A minibinder against a gammaproteobacterial endoribonuclease

The target is an endoribonuclease from Gammaproteobacteria.

Target sequence: MSSHLVMQNIEALTSPGGHYSHVVTANNMSFISGLLPLDKNGVPLTDKPIEFQINQVLENLNACLIGIKAQKTDIAQVKMYITDINEWPVVNELYAKWIGEHKPARLVAGVKELHFGSKIEIEAMVIKEQTL

Starting binder sequence: MNLYQRLMRLLSKLLVAIIYDDEAKAKKARAQTLKLAKKGLEDGSPEEKAQAKEMVDSKYWAGAMQAYDEYMAEQRAKQ

The predicted pose of the binder on its target:
């Protein structure tokens, strides 16, 4: 039983489909699990173009931020996994529009495949200001 | 930018307009896409005809047109 890790699921998202939590927090640092393009009912948008898939993933990330009372400017790192690197320019354009002027640490990697035939998955790390 | 890429850019504008619920931009982008594709198929060089056909036959094209049709059905239901 960990006394320093807070494991939390985000009510606005579909329940985790496996052995993980949506978010794990230690002090002011939160680790957000890889987010897939699943809607609020857990239905994958895998038959939709990449634009809809990244939009859904970013909405899911925003739901995690709201659930832990964080802002986009609290995102310290973003890791993006895509199955077709040729779609990177579109992914980057929509991500940049979503994140605005904030520039966290970032990884982008091409992968062979993602669950449910998804085109994109994003994980993030969040660091909030500590309050006393 | 070749004709395939030009069509892809217009389809991306269409999908982004749908995401942001901008009906006017979605209609404009769709009309521009169809006009350019028709011009490429009918009036293009042999290479341009092949590029337009490749795009029109693609899953990306099919998905974008289906998304537009679904979006417009939702917009009419709001009236």
């Amino acid at each position: 039983m960990s006394s320093h890790l807070v494991m939390q699921n985000i009510e606005a998202l579909t329940s985790p489909g496996g052995h993980y939590s949506h978010v794990v927090t230690a002090n002011n640092m939160s680790f957000i699990s890889g987010l897939l393009p699943l809607d609020k009912n857990g239905v994958p948008l895998t038959d939709k173009p990449i634009e809809f898939q990244i939009n859904q993933v970013l909405e899911n990330l925003n739901a995690c931020l709201i659930g832990i009372k964080a802002q986009k400017t609290d995102i310290a790192q973003v890791k993006m996994y895509i199955t077709d690197i040729n779609e990177w320019p579109v992914v980057n354009e929509l991500y940049a529009k979503w994140i605005g002027e904030h520039k966290p640490a970032r990884l982008v990697a091409g992968v062979k495949e993602l669950h449910f035939g998804s085109k994109i998955e994003i994980e993030a790390m969040v660091i909030k200001e500590q309050t006393l | 930018m070749n004709l395939y890429q030009r069509l892809m850019r217009l389809l991306s504008k269409l999908l982004v307009a749908i995401i942001y619920d901008d009906e006017a931009k979605a209609k404009k982008a769709r009309a521009q896409t169809l006009k350019l594709a028709k011009k490429g198929l009918e009036d293009g060089s042999p290479e341009e005809k092949a590029q337009a056909k490749e795009m029109v036959d693609s899953k990306y094209w099919a998905g974008a047109m289906q998304a537009y049709d679904e979006y417009m059905a939702e917009q009419r239901a709001k009236q």

All the structures and binding outcomes described here come from prediction, and none has been measured.

The first trial makes the replacements Y60R and G63D in the binder's fourth helix. Y60 rests against target P49 and E51 and hydrogen-bonds to the latter, while G63 only grazes P49. The variant is predicted to bind more strongly than the starting binder, and it becomes the working design. R60 forms a salt bridge with target E51, whereas D63 makes as little contact as the glycine. The charge pair is a plausible reason, though neither replacement is tested alone.

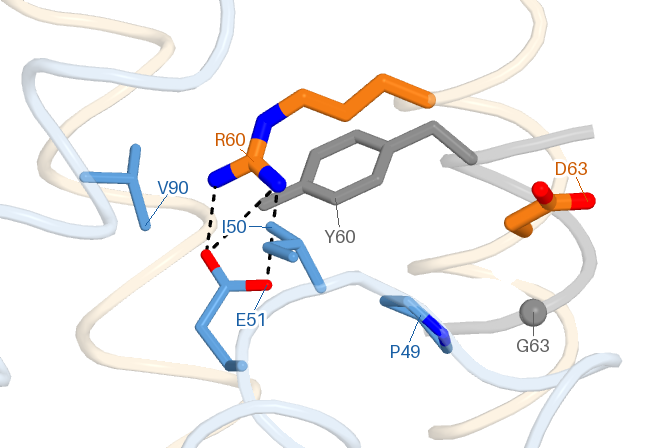
Y60R and G63D near target P49 and E51, with old side chains in gray, new ones in orange and target residues in blue. Only one of the repeated predictions is pictured each time, with dashes for its possible hydrogen bonds; the text goes by what most predictions agree on, which may be fewer bonds.

The second trial combines L15K and R60H. L15, in the binder's first helix, lies against target P49, E51 and F52, and R60 pairs with E51. The expected effect is that binding gets far weaker. The binder can no longer be placed reliably on the target. Burying a charge in place of leucine may be costly, as may giving up the arginine.

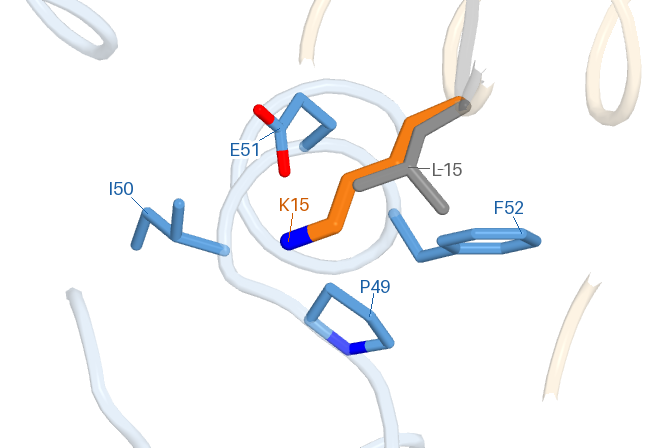
L15K, overlaid on the earlier design's pose, beside target P49, E51 and F52.

Next come S12R and I19V, both in the first helix. S12 hydrogen-bonds to target E51, and I19 touches target E51, F52 and N55. Predicted binding stays about level, so neither is kept. R12 reaches target V90 and forms a salt bridge with E93, and V19 retains the isoleucine's partners. Binder V16 and Y20 gain contacts while L15 loses target F52, so gains and losses may cancel.

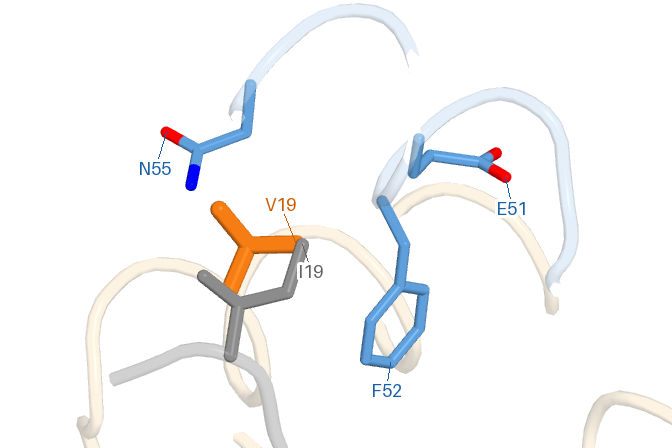
I19V with target E51, F52 and N55.

The fourth trial pairs S12E with A67L, changing the serine bonded to target E51 and a fourth-helix alanine that touches target F52. The variant is modelled as roughly equivalent to the working design, which stays. E12 meets target V90 but sits near the like charge of E93. L67 spreads over target K48, P49 and F52, while binder E70 loses its salt bridge to K48. Added packing perhaps offsets poorer electrostatics.

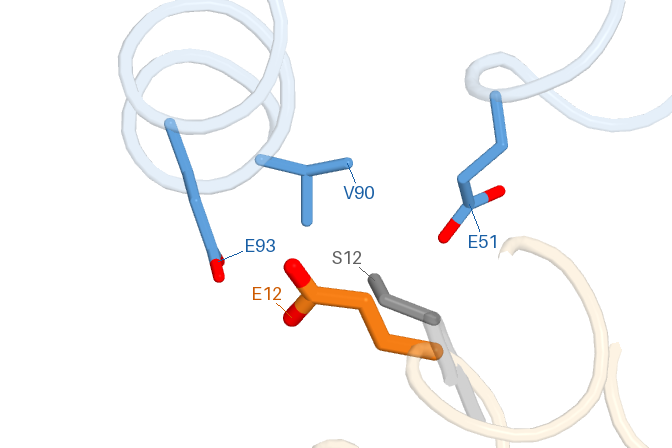
S12E with target E51, V90 and E93.

L15I and R60N alter the leucine lying on target P49, E51 and F52 and the arginine paired with E51. This variant is expected to bind far more weakly than the working design. No dependable bound arrangement emerges. Isoleucine is still hydrophobic but branches nearer the backbone, and asparagine is short and neutral, so shape, charge or both could be responsible.

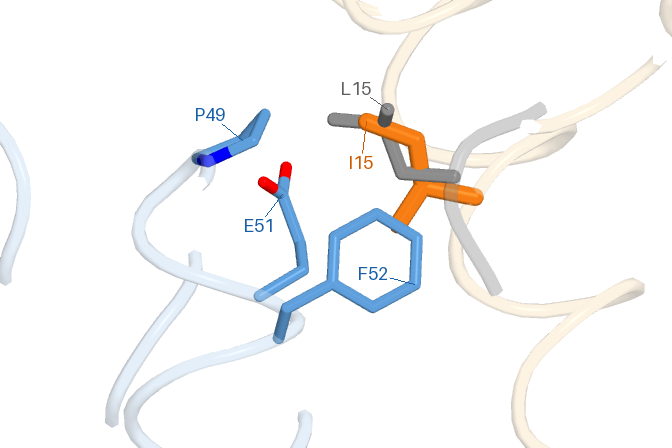
L15I with target P49, E51 and F52.

The sixth trial makes R9A and I19V. R9, in the first helix, forms a salt bridge with target E93, and I19 contacts target E51, F52 and N55. Binding is predicted to get neither stronger nor weaker, and the working design stands. A9 has no lasting contact, V19 keeps the same neighbors, and binder V16 gains target L94. The salt bridge from position 9 appears dispensable in this setting.

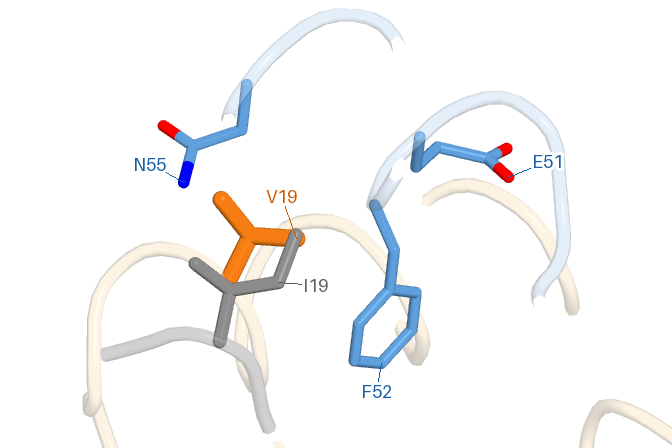
I19V beside target E51, F52 and N55.

R60F and A67L replace the fourth-helix residues that meet target E51 and F52, respectively. With these replacements, computed binding drops. F60 leans on target P49 but cannot pair with E51. L67 again covers target K48, P49 and F52, and binder E70 again loses its salt bridge. Since A67L also appears in a level variant, suspicion falls more on the loss of R60.

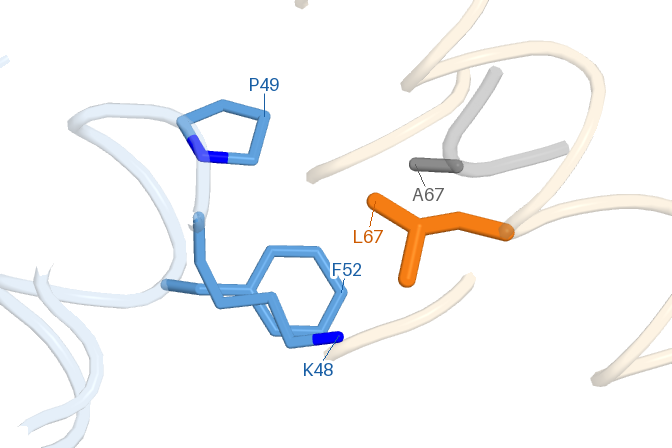
A67L with target K48, P49 and F52.

The eighth trial introduces R9M, at the arginine paired with target E93, and I19R, at the isoleucine set against target E51, F52 and N55. The variant is predicted to be a severely compromised binder, with no trustworthy placement on the target. Removing R9 is tolerated in the sixth trial, so the likelier cause is a long, charged side chain in the close quarters of position 19.

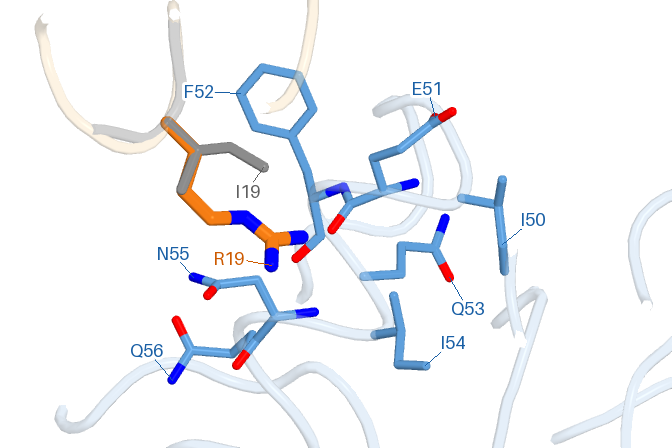
I19R, overlaid on the earlier design's pose, among target residues I50 to Q56.

I19V now comes with its neighbor Y20L. I19 touches target E51, F52 and N55, while Y20 only brushes N55. The variant is expected to show stronger binding, and both replacements enter the working design. Binder V16, V19 and L20 all close on target L94, and binder D63 settles against target P49, although S12 loses its hydrogen bond and L15 its contact with target F52. A hydrophobic cluster around L94 probably explains the gain. Earlier variants with I19V are level, which points to L20 or to the combination.

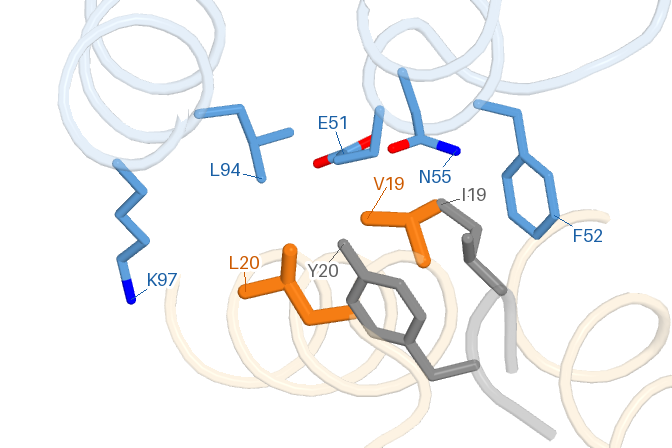
I19V and Y20L with target F52, N55, L94 and K97.

The tenth trial makes R60K and E70Y, at fourth-helix residues that form salt bridges with target E51 and K48, respectively. The predicted effect is weaker binding. K60 still pairs with target E51 and also touches P49, but Y70 finds no stable partner. Loss of the bridge to K48 is a reasonable explanation, though other contacts shift too, with binder V19 leaving target L94.

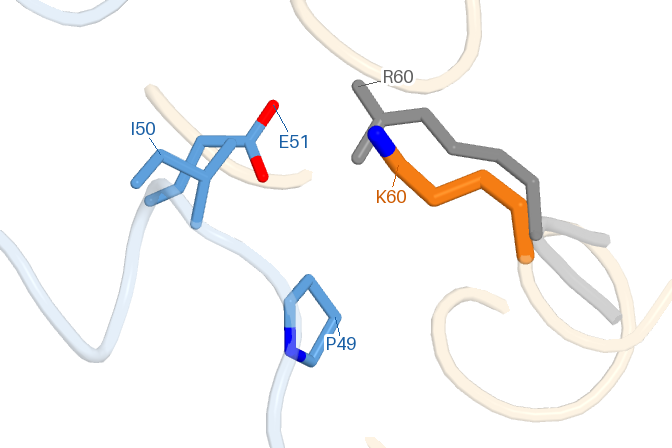
R60K with target P49, I50 and E51.

L20I and E70D change the leucine on target L94 and the glutamate paired with target K48. Predicted binding falls. I20 holds no steady contact, and D70 scarcely reaches K48. Each replacement preserves chemical character, so the loss probably reflects geometry: aspartate is a carbon shorter than glutamate, and isoleucine carries its bulk closer to the helix than leucine does.

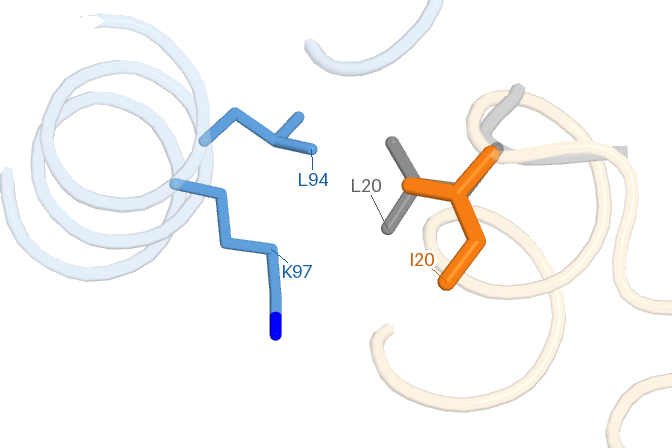
L20I with target L94 and K97.

The twelfth trial tests L15H and R60M. L15 now touches target P49 and E51, and R60 bridges to E51. The variant is modelled as a much poorer binder. Its position on the target is too uncertain for contacts to be read. A polar ring at 15 and an uncharged chain at 60 could each contribute.

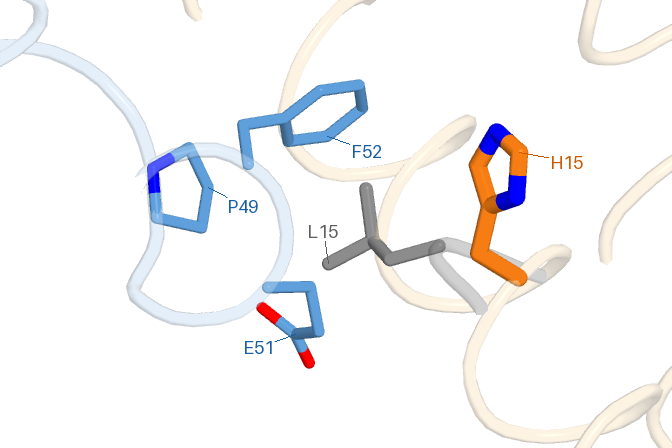
L15H with target P49, E51 and F52.

V16Q and L20D put polar side chains at first-helix positions that both contact target L94. The variant is predicted to bind more weakly than the working design. Q16 stays on target L94 and D20 forms a salt bridge with target K97, but binder V19 loses L94 and binder D63 loses target P49. The new charge pair seems not to repay the thinning of the hydrophobic cluster.

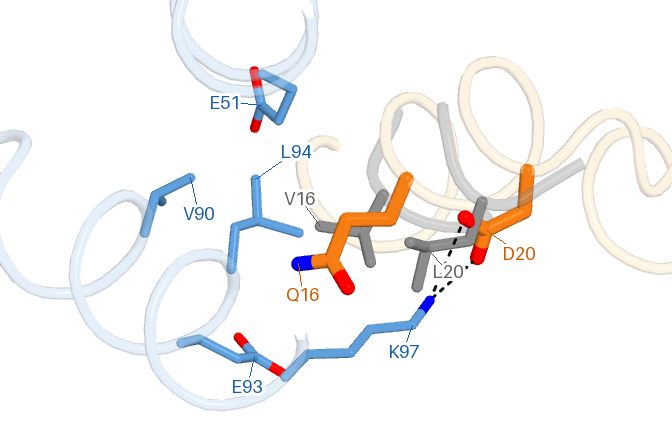
V16Q and L20D with target E93, L94 and K97.

The fourteenth trial joins S12E to L20R. S12 at this stage only skims target E51, and L20 rests on target L94. Binding is expected to get far weaker. E12 adds almost no contact, while R20 lies against target K97, positive charge beside positive charge. Binder V19 and D63 also lose target L94 and P49, respectively. Repulsion may compound the damage to the cluster.

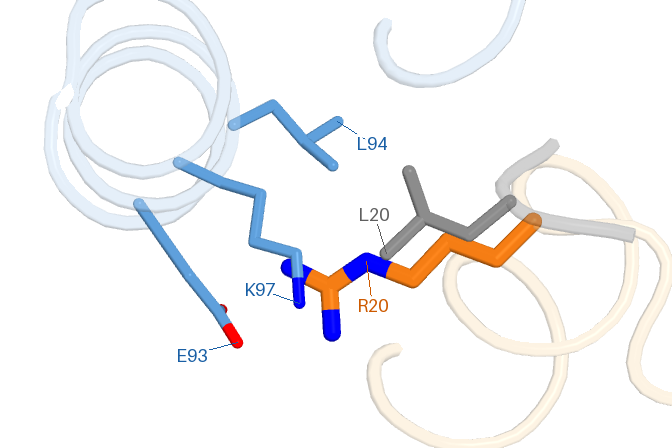
L20R with target E93, L94 and K97.

M8K and S12R follow, both in the first helix. M8 has no persistent target contact, and S12 is marginally in touch with target E51. Predicted binding rises, and the pair is carried into the working design. K8 stays free, but R12 lies along target P89 and V90, hydrogen-bonds to the P89 backbone and forms a salt bridge with E93. These contacts suggest that R12 matters more. In the level third trial it lacks the hold on P89, so its value may depend on the surrounding residues.

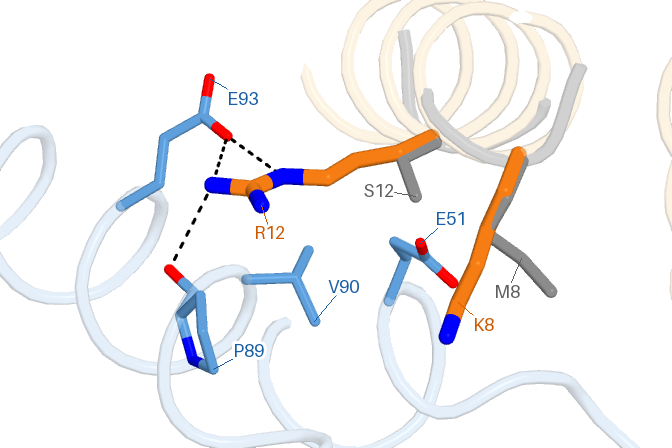
S12R and M8K with target P89, V90 and E93.

The sixteenth trial makes R60Q and D63I, where R60 pairs with target E51 and D63 touches target P49. The variant is computed to be a greatly weakened binder. I63 keeps the contact with P49, but Q60 has no stable partner, and binder R12 loses both target P89 and its bridge to E93. Losing the charge pair at 60 may let the binder shift enough to disturb the other helix.

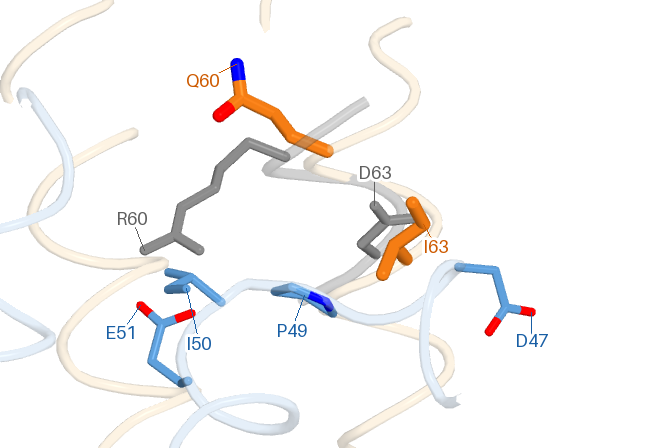
D63I and R60Q with target D47, P49 and E51.

L15N and V19L replace the leucine on target P49 and E51 and the valine amid target E51, F52, N55 and L94. The variant is predicted to show far weaker binding. N15 hydrogen-bonds to target E51 and touches F52, and L19 keeps all the valine's partners. Binder R12, however, trades target P89 and E93 for salt bridges with E51 and E87. The local contacts do not explain so large a loss, though polarity at 15 or bulk at 19 may reseat the helix.

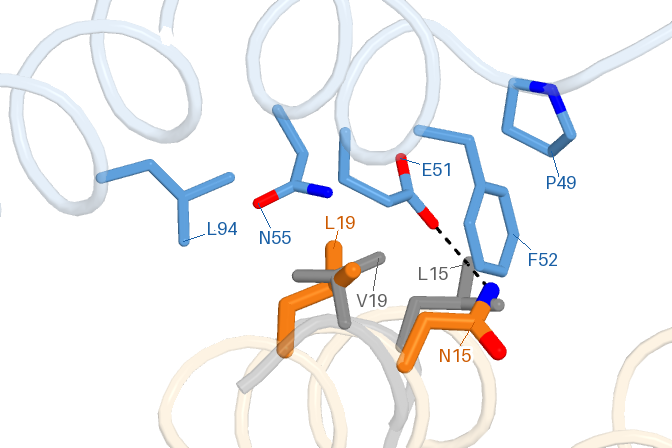
V19L and L15N with target P49, E51, F52, N55 and L94.

The eighteenth trial combines N2T and R12S. N2 is a loop residue without steady target contact, and R12 engages target P89, V90 and E93. The expected effect is that binding weakens. T2 remains out of contact, and S12 merely grazes target E51. Because binder K8 is still present, this supports the inference that the earlier gain comes from R12.

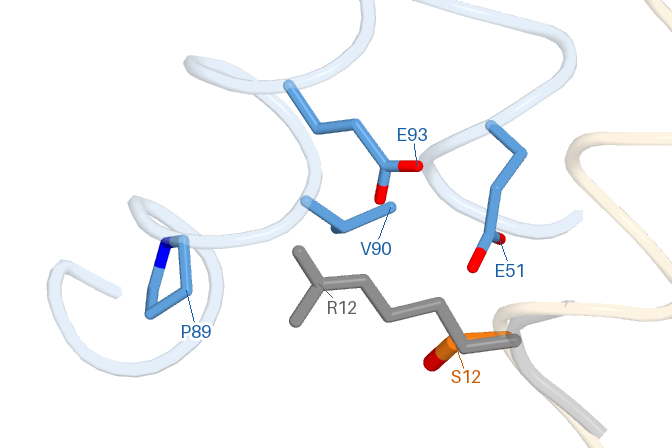
R12S with target E51, P89, V90 and E93.

L20F and R60K change the leucine on target L94 and the arginine bridged to target E51. Modelled binding drops sharply. F20 touches target L94 and K97, but K60 makes no lasting contact, binder V19 loses L94, and binder R12 loses target P89. Lysine does hold the salt bridge in the tenth trial, so the larger ring may be displacing the binder, although the two effects cannot be separated.

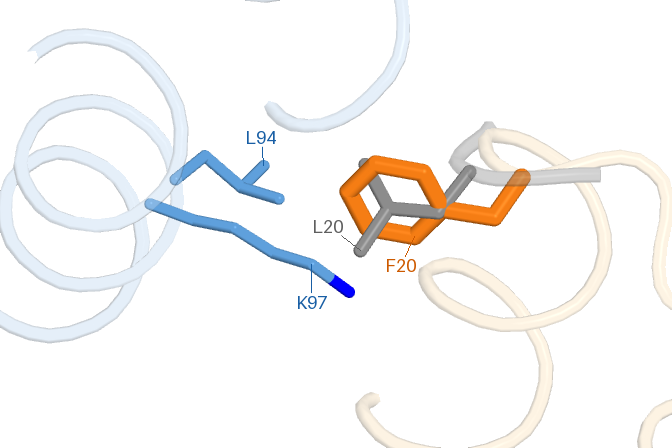
L20F with target L94 and K97.

The best design overall is that of the fifteenth trial, carrying M8K, S12R, I19V, Y20L, Y60R and G63D. It is predicted to bind far better than the starting binder, and its interface is modelled with confidence.

Final binder sequence: MNLYQRLKRLLRKLLVAIVLDDEAKAKKARAQTLKLAKKGLEDGSPEEKAQAKEMVDSKRWADAMQAYDEYMAEQRAKQ

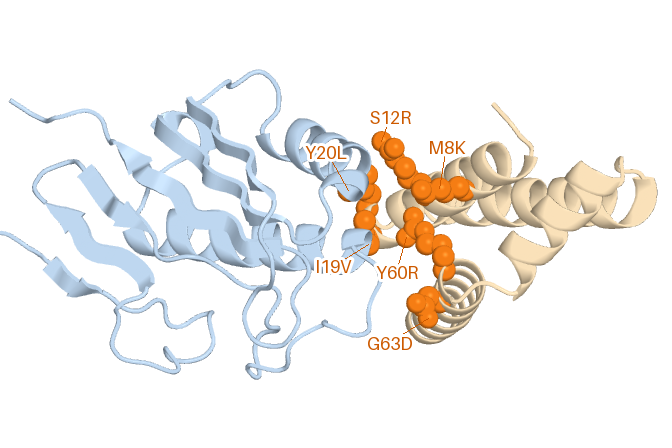
The final complex, with the target in pale blue, the binder in pale orange and side chains that differ from the start as orange spheres.

The predictions favor a binder with a compact aliphatic center. On its first helix, L15 covers target P49 and E51, I18 meets target F52, and V16, V19 and L20 gather around target L94. Position 19 accepts valine or isoleucine, while position 20 does best with leucine. Every variant lacking L15 fares far worse, though each also carries another replacement. On the fourth helix, D63 and A67 rest against target P49 and F52.

Around this center, the predictions favor long side chains of complementary charge: binder R60 for target E51, binder E70 for target K48, and binder R12 for target E93 and the P89 backbone. Judging from paired replacements, they disfavor polar or charged residues at binder positions 15, 19 and 20, a neutral residue at 60, and a shorter or uncharged one at 70. Even conservative exchanges call for care, and a new contact appears to be worth little when it comes at the expense of the cluster around target L94 or the salt bridges beside it.